# Nanobody design against a mayfly peptidase A1 domain-containing protein

The target is a peptidase A1 domain-containing protein from Cloeon dipterum, possibly just one domain of it.

Target sequence: MSHKFWPFWHSHKEMDRSRSTQDLVRCSPNNHNAPYVGGMFNKSSCYVHPGYVHRNIGTTSFGTGYFVQENNQPVYEHREYYFLVGGDVSFRPFMQVAENLRFKVGCTKQNRPIYIGTMAINGQELSGPVVDGTCFVNYNGAVYFDKYNYKILALNEG

Starting nanobody, numbered sequentially along the chain: QVQLQESGGGLVQPGGSLRLSCAASGRGASINNMGWFRQAPGKGREFVASINTEIDYEDYTDSVKGRFTISRDNAKNTMYLQMNNLKPEDTATYYCARRPRGVLSNSESYYTHWGQGTQVTVSS

Here is the predicted structure of the unmutated complex.
């Protein structure tokens, strides 16, 4: 019987100490080369802005994180970011997921919930925030969005 | 093919106003994801303003915030740039441009269709 629980944020600094990456949430569970779900904390907004981080090939180190903050602004973070860890969760088509099962990272200033979603861009599943039914992703400094064909991070059922 | 045509440029005194228009034509010529750029003599083309109507998003470069307003008229398939309190440094050729659906980058490299430009000159 699996133990159901939500994931949590873990600082990049602690991951640099070569802790196991087996518990890190990836943007695509069936692709071992997929980037990891990341987060950037912005003190002015008081919530973690979702994004993603690639592991550097052949190392235990991680590269630049790519995030989307408020007002759809792309942001890069080289060192001060977080990984999403653990949880009995998966990315599923958002239309198949009841709202109470969606992992919530915070709310906008207008009290609208923020979730984590993934989009396929150039053959990669990449993560970013979901706000008002729209998923946003920072791909190489350009913000992409999708209203219809994205997956959302949600608690597994059963 | 999408075709874009700017109009409304001209000569204006500092503090004056102009409204630029960008009419889009051709099959599938939507104005849902558009921008304005400008190019002063001897300079590169720079971002001015952009609009995305699917998500009600507008963005402006810092030097024009509070003075310029991007908008559109769906019935006329036309985008506008209202320019108020014009300054000599706003003198440039202004271009409208269209970027692919689902992209919000303000980099000119993401804009796939361009008009030919309209001249705005702000001079005493």
């Amino acid at each position: 019987m699996s133990h159901k629980f939500w994931p949590f944020w873990h600082s990049h600094k602690e991951m640099d100490r070569s802790r196991s990456t087996q518990d890190l949430v990836r943007c695509s569970p069936n692709n071992h080369n997929a980037p990891y779900v990341g987060g950037m904390f912005n003190k002015s907004s008081c919530y973690v802005h979702p994004g993603y981080v690639h592991r550097n090939i052949g190392t235990t180190s991680f590269g630049t994180g790519y995030f989307v903050q408020e007002n759809n602004q792309p942001v890069y973070e080289h060192r001060e970011y977080y990984f999403l860890v653990g949880g009995d969760v998966s990315f599923r088509p958002f239309m198949q997921v009841a709202e109470n099962l969606r992992f919530k990272v915070g709310c906008t200033k207008q009290n609208r919930p923020i979730y984590i979603g993934t989009m396929a861009i150039n053959g990669q599943e990449l993560s970013g925030p979901v706000v008002d039914g729209t998923c946003f992703v920072n791909y190489n400094g350009a913000v992409y969005f999708d209203k219809y064909n994205y997956k959302i991070l949600a608690l597994n059922e059963g | 093919q999408v075709q874009l045509q700017e109009s409304g440029g001209g000569l204006v005194q500092p503090g004056g106003s102009l409204r630029l228009s960008c009419a889009a034509s051709g099959r599938g010529a939507s104005i849902n994801n558009m921008g304005w750029f400008r190019q002063a003599p001897g300079k590169g083309r720079e971002f001015v303003a952009s609009i995305n109507t699917e998500i009600d998003y507008e963005d402006y470069t810092d030097s024009v915030k509070g003075r310029f307003t991007i908008s559109r008229d769906n019935a006329k398939n036309t985008m506008y740039l209202q320019m108020n309190n014009l300054k000599p440094e706003d003198t440039a050729t202004y271009y409208c441009a269209r970027r692919p659906r689902g992209v919000l980058s303000n980099s000119e490299s993401y804009y796939t269709h361009w008009g030919q430009g309209t001249q705005v000159t702000v001079s005493s």

All structures here are computer models, and all binding effects are predicted from them rather than measured.

## 1. E54L and G102Y

With E54L and G102Y in place, predicted binding stays about level with the starting design, our first template.

In CDR2, L54 keeps glutamate's packing against target F145 and its backbone hydrogen bond with target K147. In CDR3, Y102 retains glycine's backbone-to-backbone bond with target F145 and adds packing there, while binder Y57 gains a bond to the backbone of target N71. The extra contacts bring no net benefit, so the template stands.

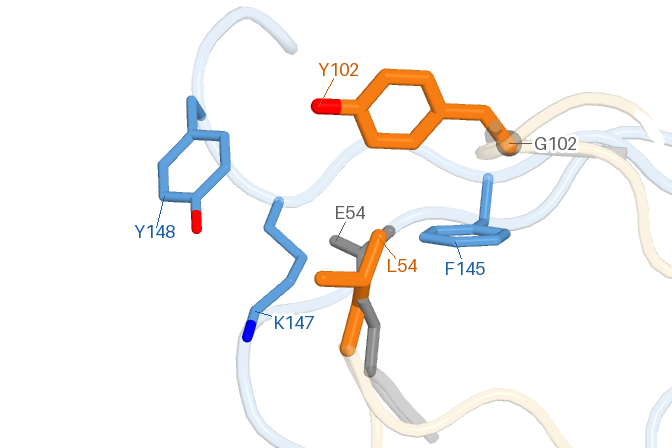
G102Y and E54L beside target F145, K147 and Y148, with old side chains gray, new ones orange and target residues blue. These views use one predicted model apiece and draw its polar contacts as dashes; the text counts only contacts that most of the models share.

## 2. G102A and L104M

My read on G102A with L104M is a probable loss in predicted affinity.

In the template, CDR3 residue L104 packs against target N72, F136, V143 and F145. Its backbone bonds to that of target V143, as binder G102's does to target F145, much like neighboring strands in a sheet. The variant cannot be placed reliably, so we cannot tell which contacts give way. Neither mutation is kept.

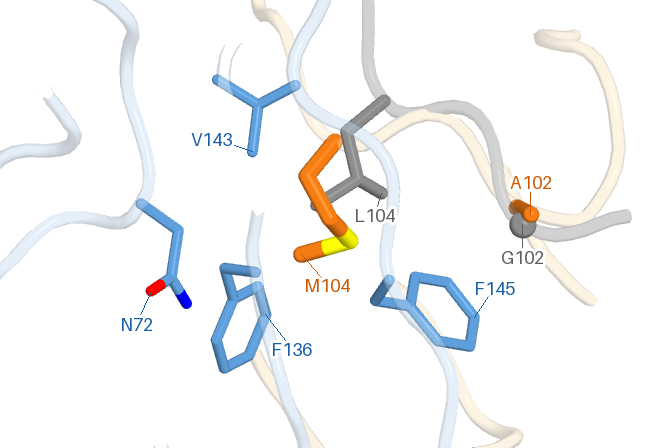
L104M and G102A with target N72, F136, V143 and F145.

## 3. E58T and P100L

The binder with E58T and P100L should bind far more avidly than the template, according to the prediction.

Neither position 58 in CDR2 nor 100 in CDR3 touches the target consistently, before or after. The only new contact is binder I55 packing against target K147, which hardly explains so large a gain. Removing a charge or freeing the backbone from proline's ring might help the loops settle, but the two effects cannot be separated. This variant becomes the template.

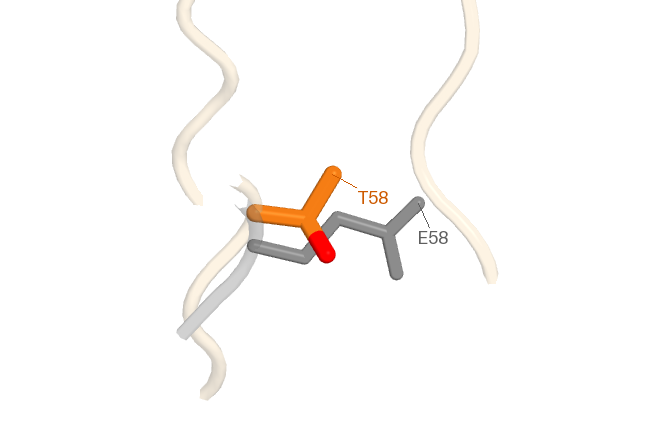
E58T, with no target residue near enough to draw.

## 4. N52S and L104V

The calculation places N52S with L104V below the template.

Both side chains shrink. In CDR2, N52 rests against target F145, whereas serine only grazes it. V104 keeps the backbone bond and packs on target V143 and F145, but no longer reaches N72 or F136. Binder I55 also loses target K147, and binder S105 loses target A142. Thinner packing plausibly accounts for the decline, and we drop both mutations.

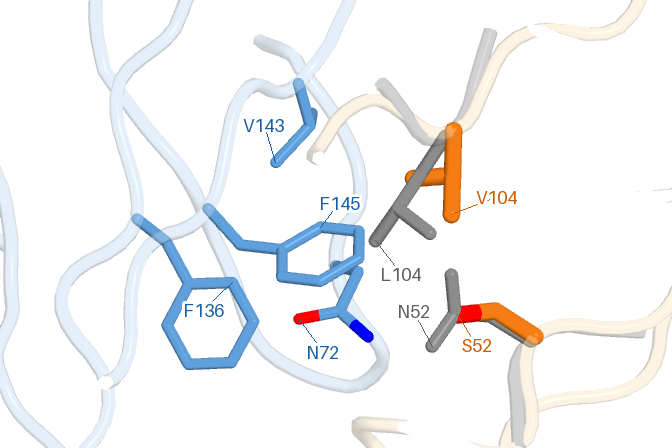
L104V and N52S near target N72, F136, V143 and F145.

## 5. N52S and G102D

Next come N52S and G102D, which give a binder predicted to be far looser than the template.

Serine again scarcely reaches target F145, and binder I55 and S105 lose the same contacts as in variant 4. D102 preserves the backbone bond but adds no packing. A carboxylate beside a nonpolar ring, with target D146 next along the chain, may be unfavorable, though its share of the loss is unknown. The template stays.

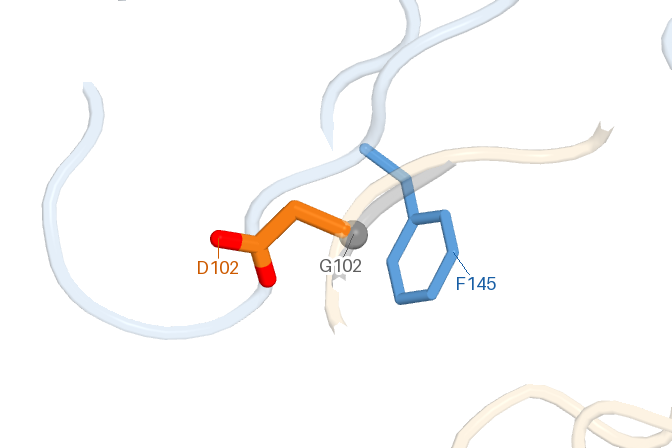
G102D beside target F145.

## 6. G102Y and L104M

The predicted interaction between the target and the G102Y, L104M variant suffers badly.

No dependable binding arrangement emerges to compare with the template's two CDR3 backbone bonds and L104 packing. Tyrosine at 102 was tolerated in variant 1, while both variants containing M104 lack a clear placement. That casts suspicion on methionine, whose flexible, unbranched chain may fit less well than leucine. Neither mutation advances.

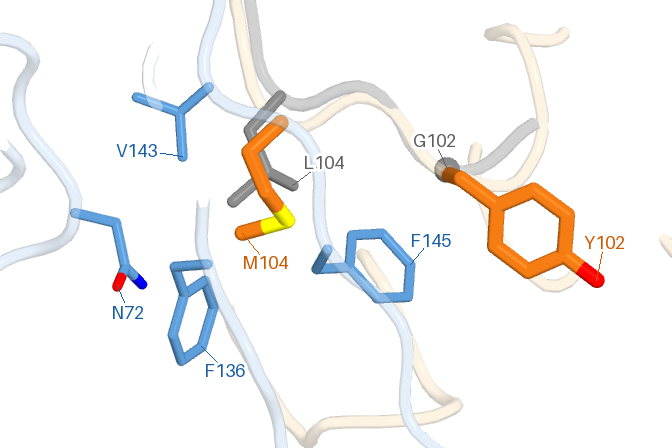
L104M and G102Y with target N72, F136, V143 and F145.

## 7. Y57N and N106R

With Y57N and N106R in place, predicted binding rises.

In CDR2, Y57 packs on target N72, while the smaller asparagine only brushes target N71 and N72. Position 106 in CDR3 makes no lasting contact as either residue. Binder I55 loses target K147, and binder L104 loses target F136. The contacts do not explain the gain, but they suggest that the ring at 57 is dispensable. Both mutations enter the template.

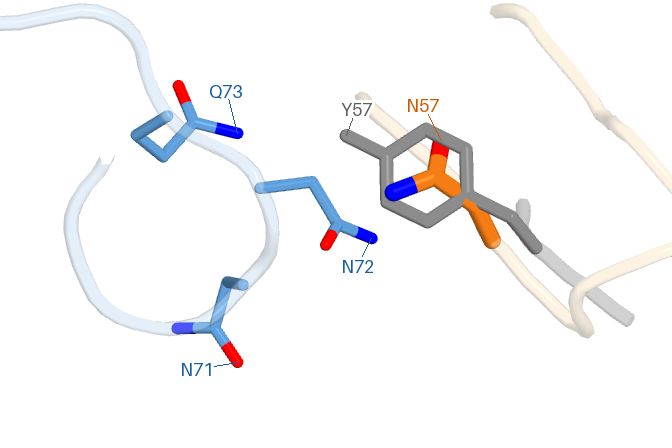
Y57N near target N71, N72 and Q73.

## 8. G102R and Y111F

For G102R with Y111F, I read the prediction as a likely drop in affinity.

R102 keeps the backbone bond, packs on target F145 and forms a salt bridge with target D146. Binder I55 regains target K147, and CDR3 position 111 has no persistent contact either way. These additions leave the loss unexplained. Ordering a long arginine may cost more than its bridge returns, or the lost tyrosine hydroxyl may matter within the nanobody. We keep the template.

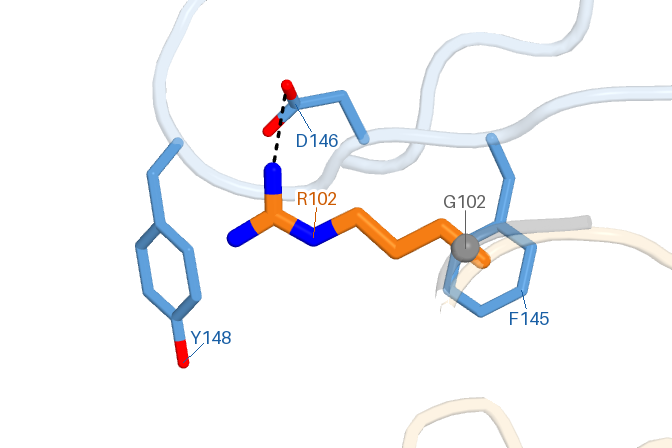
G102R with target F145, D146 and Y148.

## 9. I55W and Y110M

The binder carrying I55W and Y110M is expected to bind much less avidly than the template.

Binder I55 lies against target F136 and F145, a natural setting for a compact hydrophobic side chain. Y110 in CDR3 packs on target A142 and hydrogen-bonds to target Y144. The variant has no trustworthy placement. Tryptophan may crowd the two phenylalanines, and methionine lacks tyrosine's hydroxyl, so either could contribute. Both are discarded.

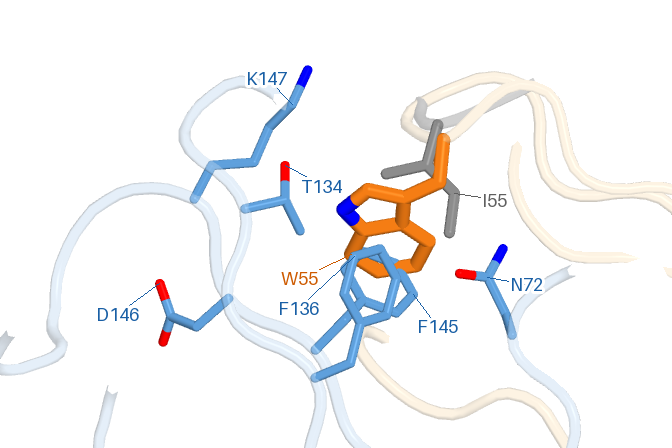
I55W laid onto the template's pose, near target F136, F145 and K147.

## 10. N57H and G102A

Modelling ranks N57H with G102A below the template.

H57 restores the packing on target N72 that asparagine barely makes. A102 holds the backbone bond and adds contact with target F145, and binder I55 picks up target K147. Again, more contacts accompany a poorer prediction, with no evident cause. The template is unchanged.

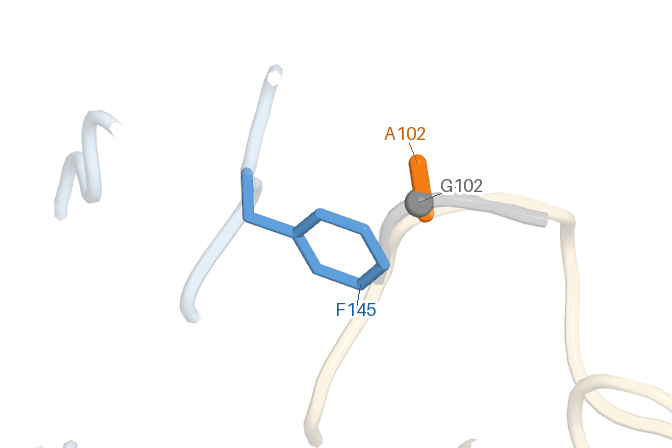
G102A beside target F145.

## 11. I55V and L104I

Evaluating I55V with L104I gives a binder predicted to be about as tight as the template.

V55 still touches target F136 and F145. I104 keeps the backbone bond with target V143 and packs on N72 and F145, though it loses packing on V143. Binder E54 gains packing on target F145, and binder N57 bonds to the backbone of target N71. These conservative, branched replacements seem to preserve the fit, but without a gain they are not adopted.

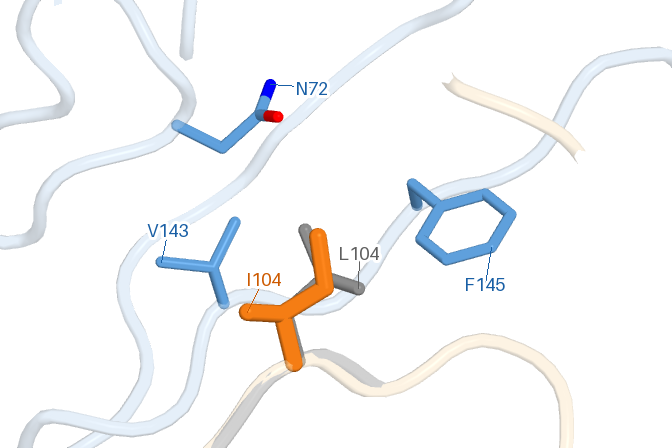
L104I with target N72, V143 and F145.

## 12. E54Y and V103R

With the E54Y, V103R variant, the modelled interaction suffers greatly.

In the template, E54 has a backbone hydrogen bond with target K147, and V103 in CDR3 packs against target Y144. The variant finds no convincing position. Leucine was tolerated at 54, so glutamate itself seems unnecessary. Tyrosine may be too bulky there, or arginine may disrupt the nonpolar contact at 103. Neither is retained.

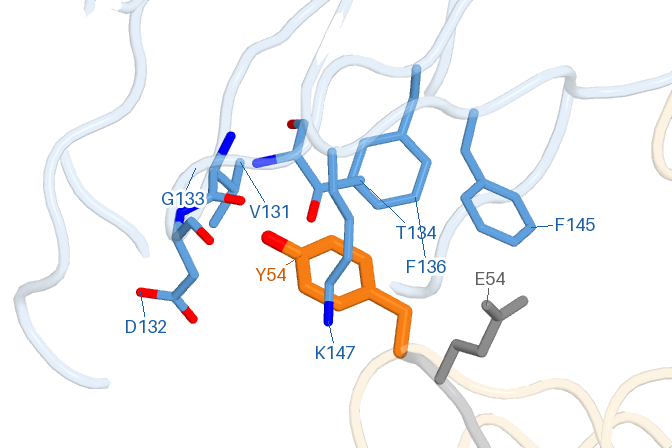
E54Y laid onto the template's pose, near target T134, F136, F145 and K147.

## 13. I55Y and N57K

With I55Y and N57K in place, predicted binding falls sharply.

An aromatic ring replaces the isoleucine against target F136 and F145, and a positive charge replaces the asparagine skimming target N71 and N72. The bound arrangement is too uncertain to read. Together with variant 9, this suggests limited room at 55, although lysine may also contribute. The template remains.

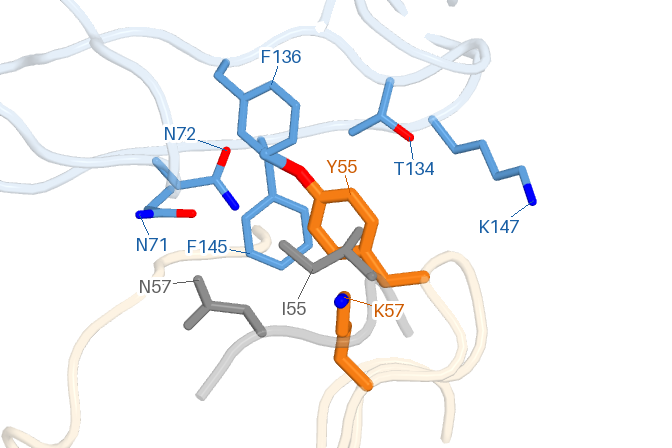
I55Y and N57K with target N71, N72, F136 and F145.

## 14. G102K and V103E

My reading of G102K with V103E is a probable large loss in computed affinity.

Two charges enter the CDR3 stretch that bonds to the backbone of target F145 and packs on target Y144, and no reliable complex results. Variants with either charge at 103 fare badly, consistent with a preference for nonpolar contact, but each carries a second mutation. We leave both mutations behind.

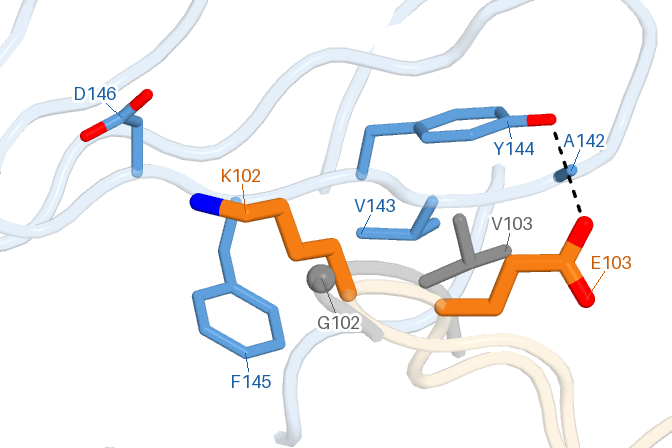
G102K and V103E along target A142 through D146.

## 15. L104Q and Y110M

The binder with L104Q and Y110M is predicted to bind far less avidly than the template.

Q104 keeps the backbone bond but loses leucine's packing on target N72, V143 and F145. M110 still touches target A142 but loses the hydrogen bond to target Y144. Binder N52 loses target F145, while binder N57 gains a bond to target N71. Backbone pairing apparently needs side-chain support, which a polar amide supplies poorly on this largely hydrophobic patch. Neither mutation is kept.

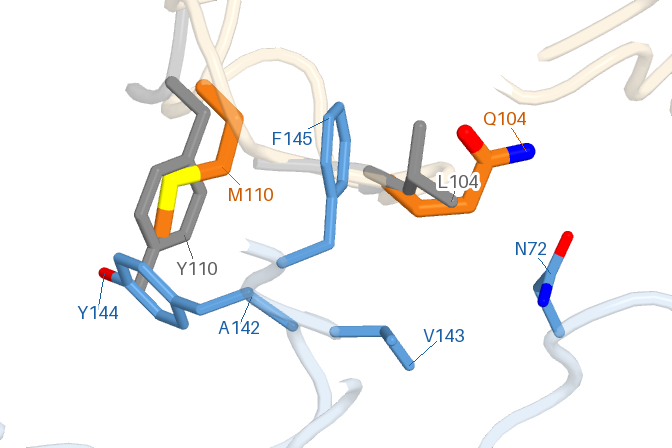
L104Q and Y110M with target N72 and A142 through F145.

## 16. N52Y and I55V

The prediction puts N52Y with I55V far below the template.

Y52 still packs on target F145, V55 still touches target F136 and F145, and binder E54 gains packing on target K147. The contacts offer no explanation. Since V55 was tolerated in variant 11, tyrosine is the likelier cause, perhaps by distorting CDR2. The template stays.

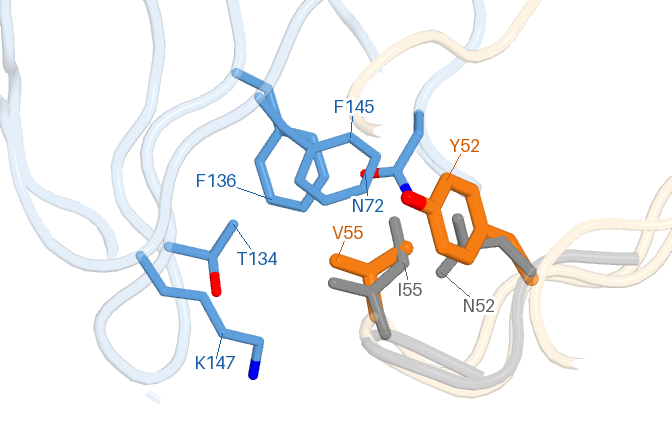
I55V and N52Y near target F136, F145 and K147.

## What this target wants from a binder

The best design is variant 7, carrying Y57N, E58T, P100L and N106R. It is predicted to bind far better than the start, with a confidently modelled interface.

Final sequence: QVQLQESGGGLVQPGGSLRLSCAASGRGASINNMGWFRQAPGKGREFVASINTEIDNTDYTDSVKGRFTISRDNAKNTMYLQMNNLKPEDTATYYCARRLRGVLSRSESYYTHWGQGTQVTVSS

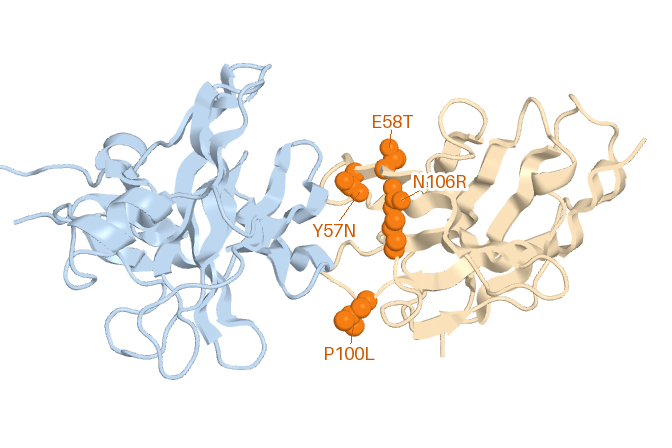
The final complex, with the target pale blue, the binder pale orange and side chains that differ from the start as orange spheres.

The predictions favor a CDR3 that pairs its backbone with the target strand, binder 102 with target F145 and binder 104 with target V143. Glycine suffices at 102, where no variant with a replacement improves on its template. Position 104 favors leucine, with isoleucine tolerated. Nonpolar V103 covers target Y144, S105 touches target A142, and Y110 contacts both, hydrogen-bonding to Y144.

In CDR2, the models favor asparagine at 52 against target F145, isoleucine or valine at 55 against target F136 and F145, and the backbone bond between binder 54 and target K147.

They disfavor variants with aromatic bulk at binder 52, 54 or 55, serine at 52, charge at 102 or 103, methionine, valine or glutamine at 104, and methionine at 110. Because mutations come in pairs, each of these preferences is an inference. Both predicted gains come from positions that end up with little or no target contact, so the models favor preserving the central contacts and varying the loop residues around them.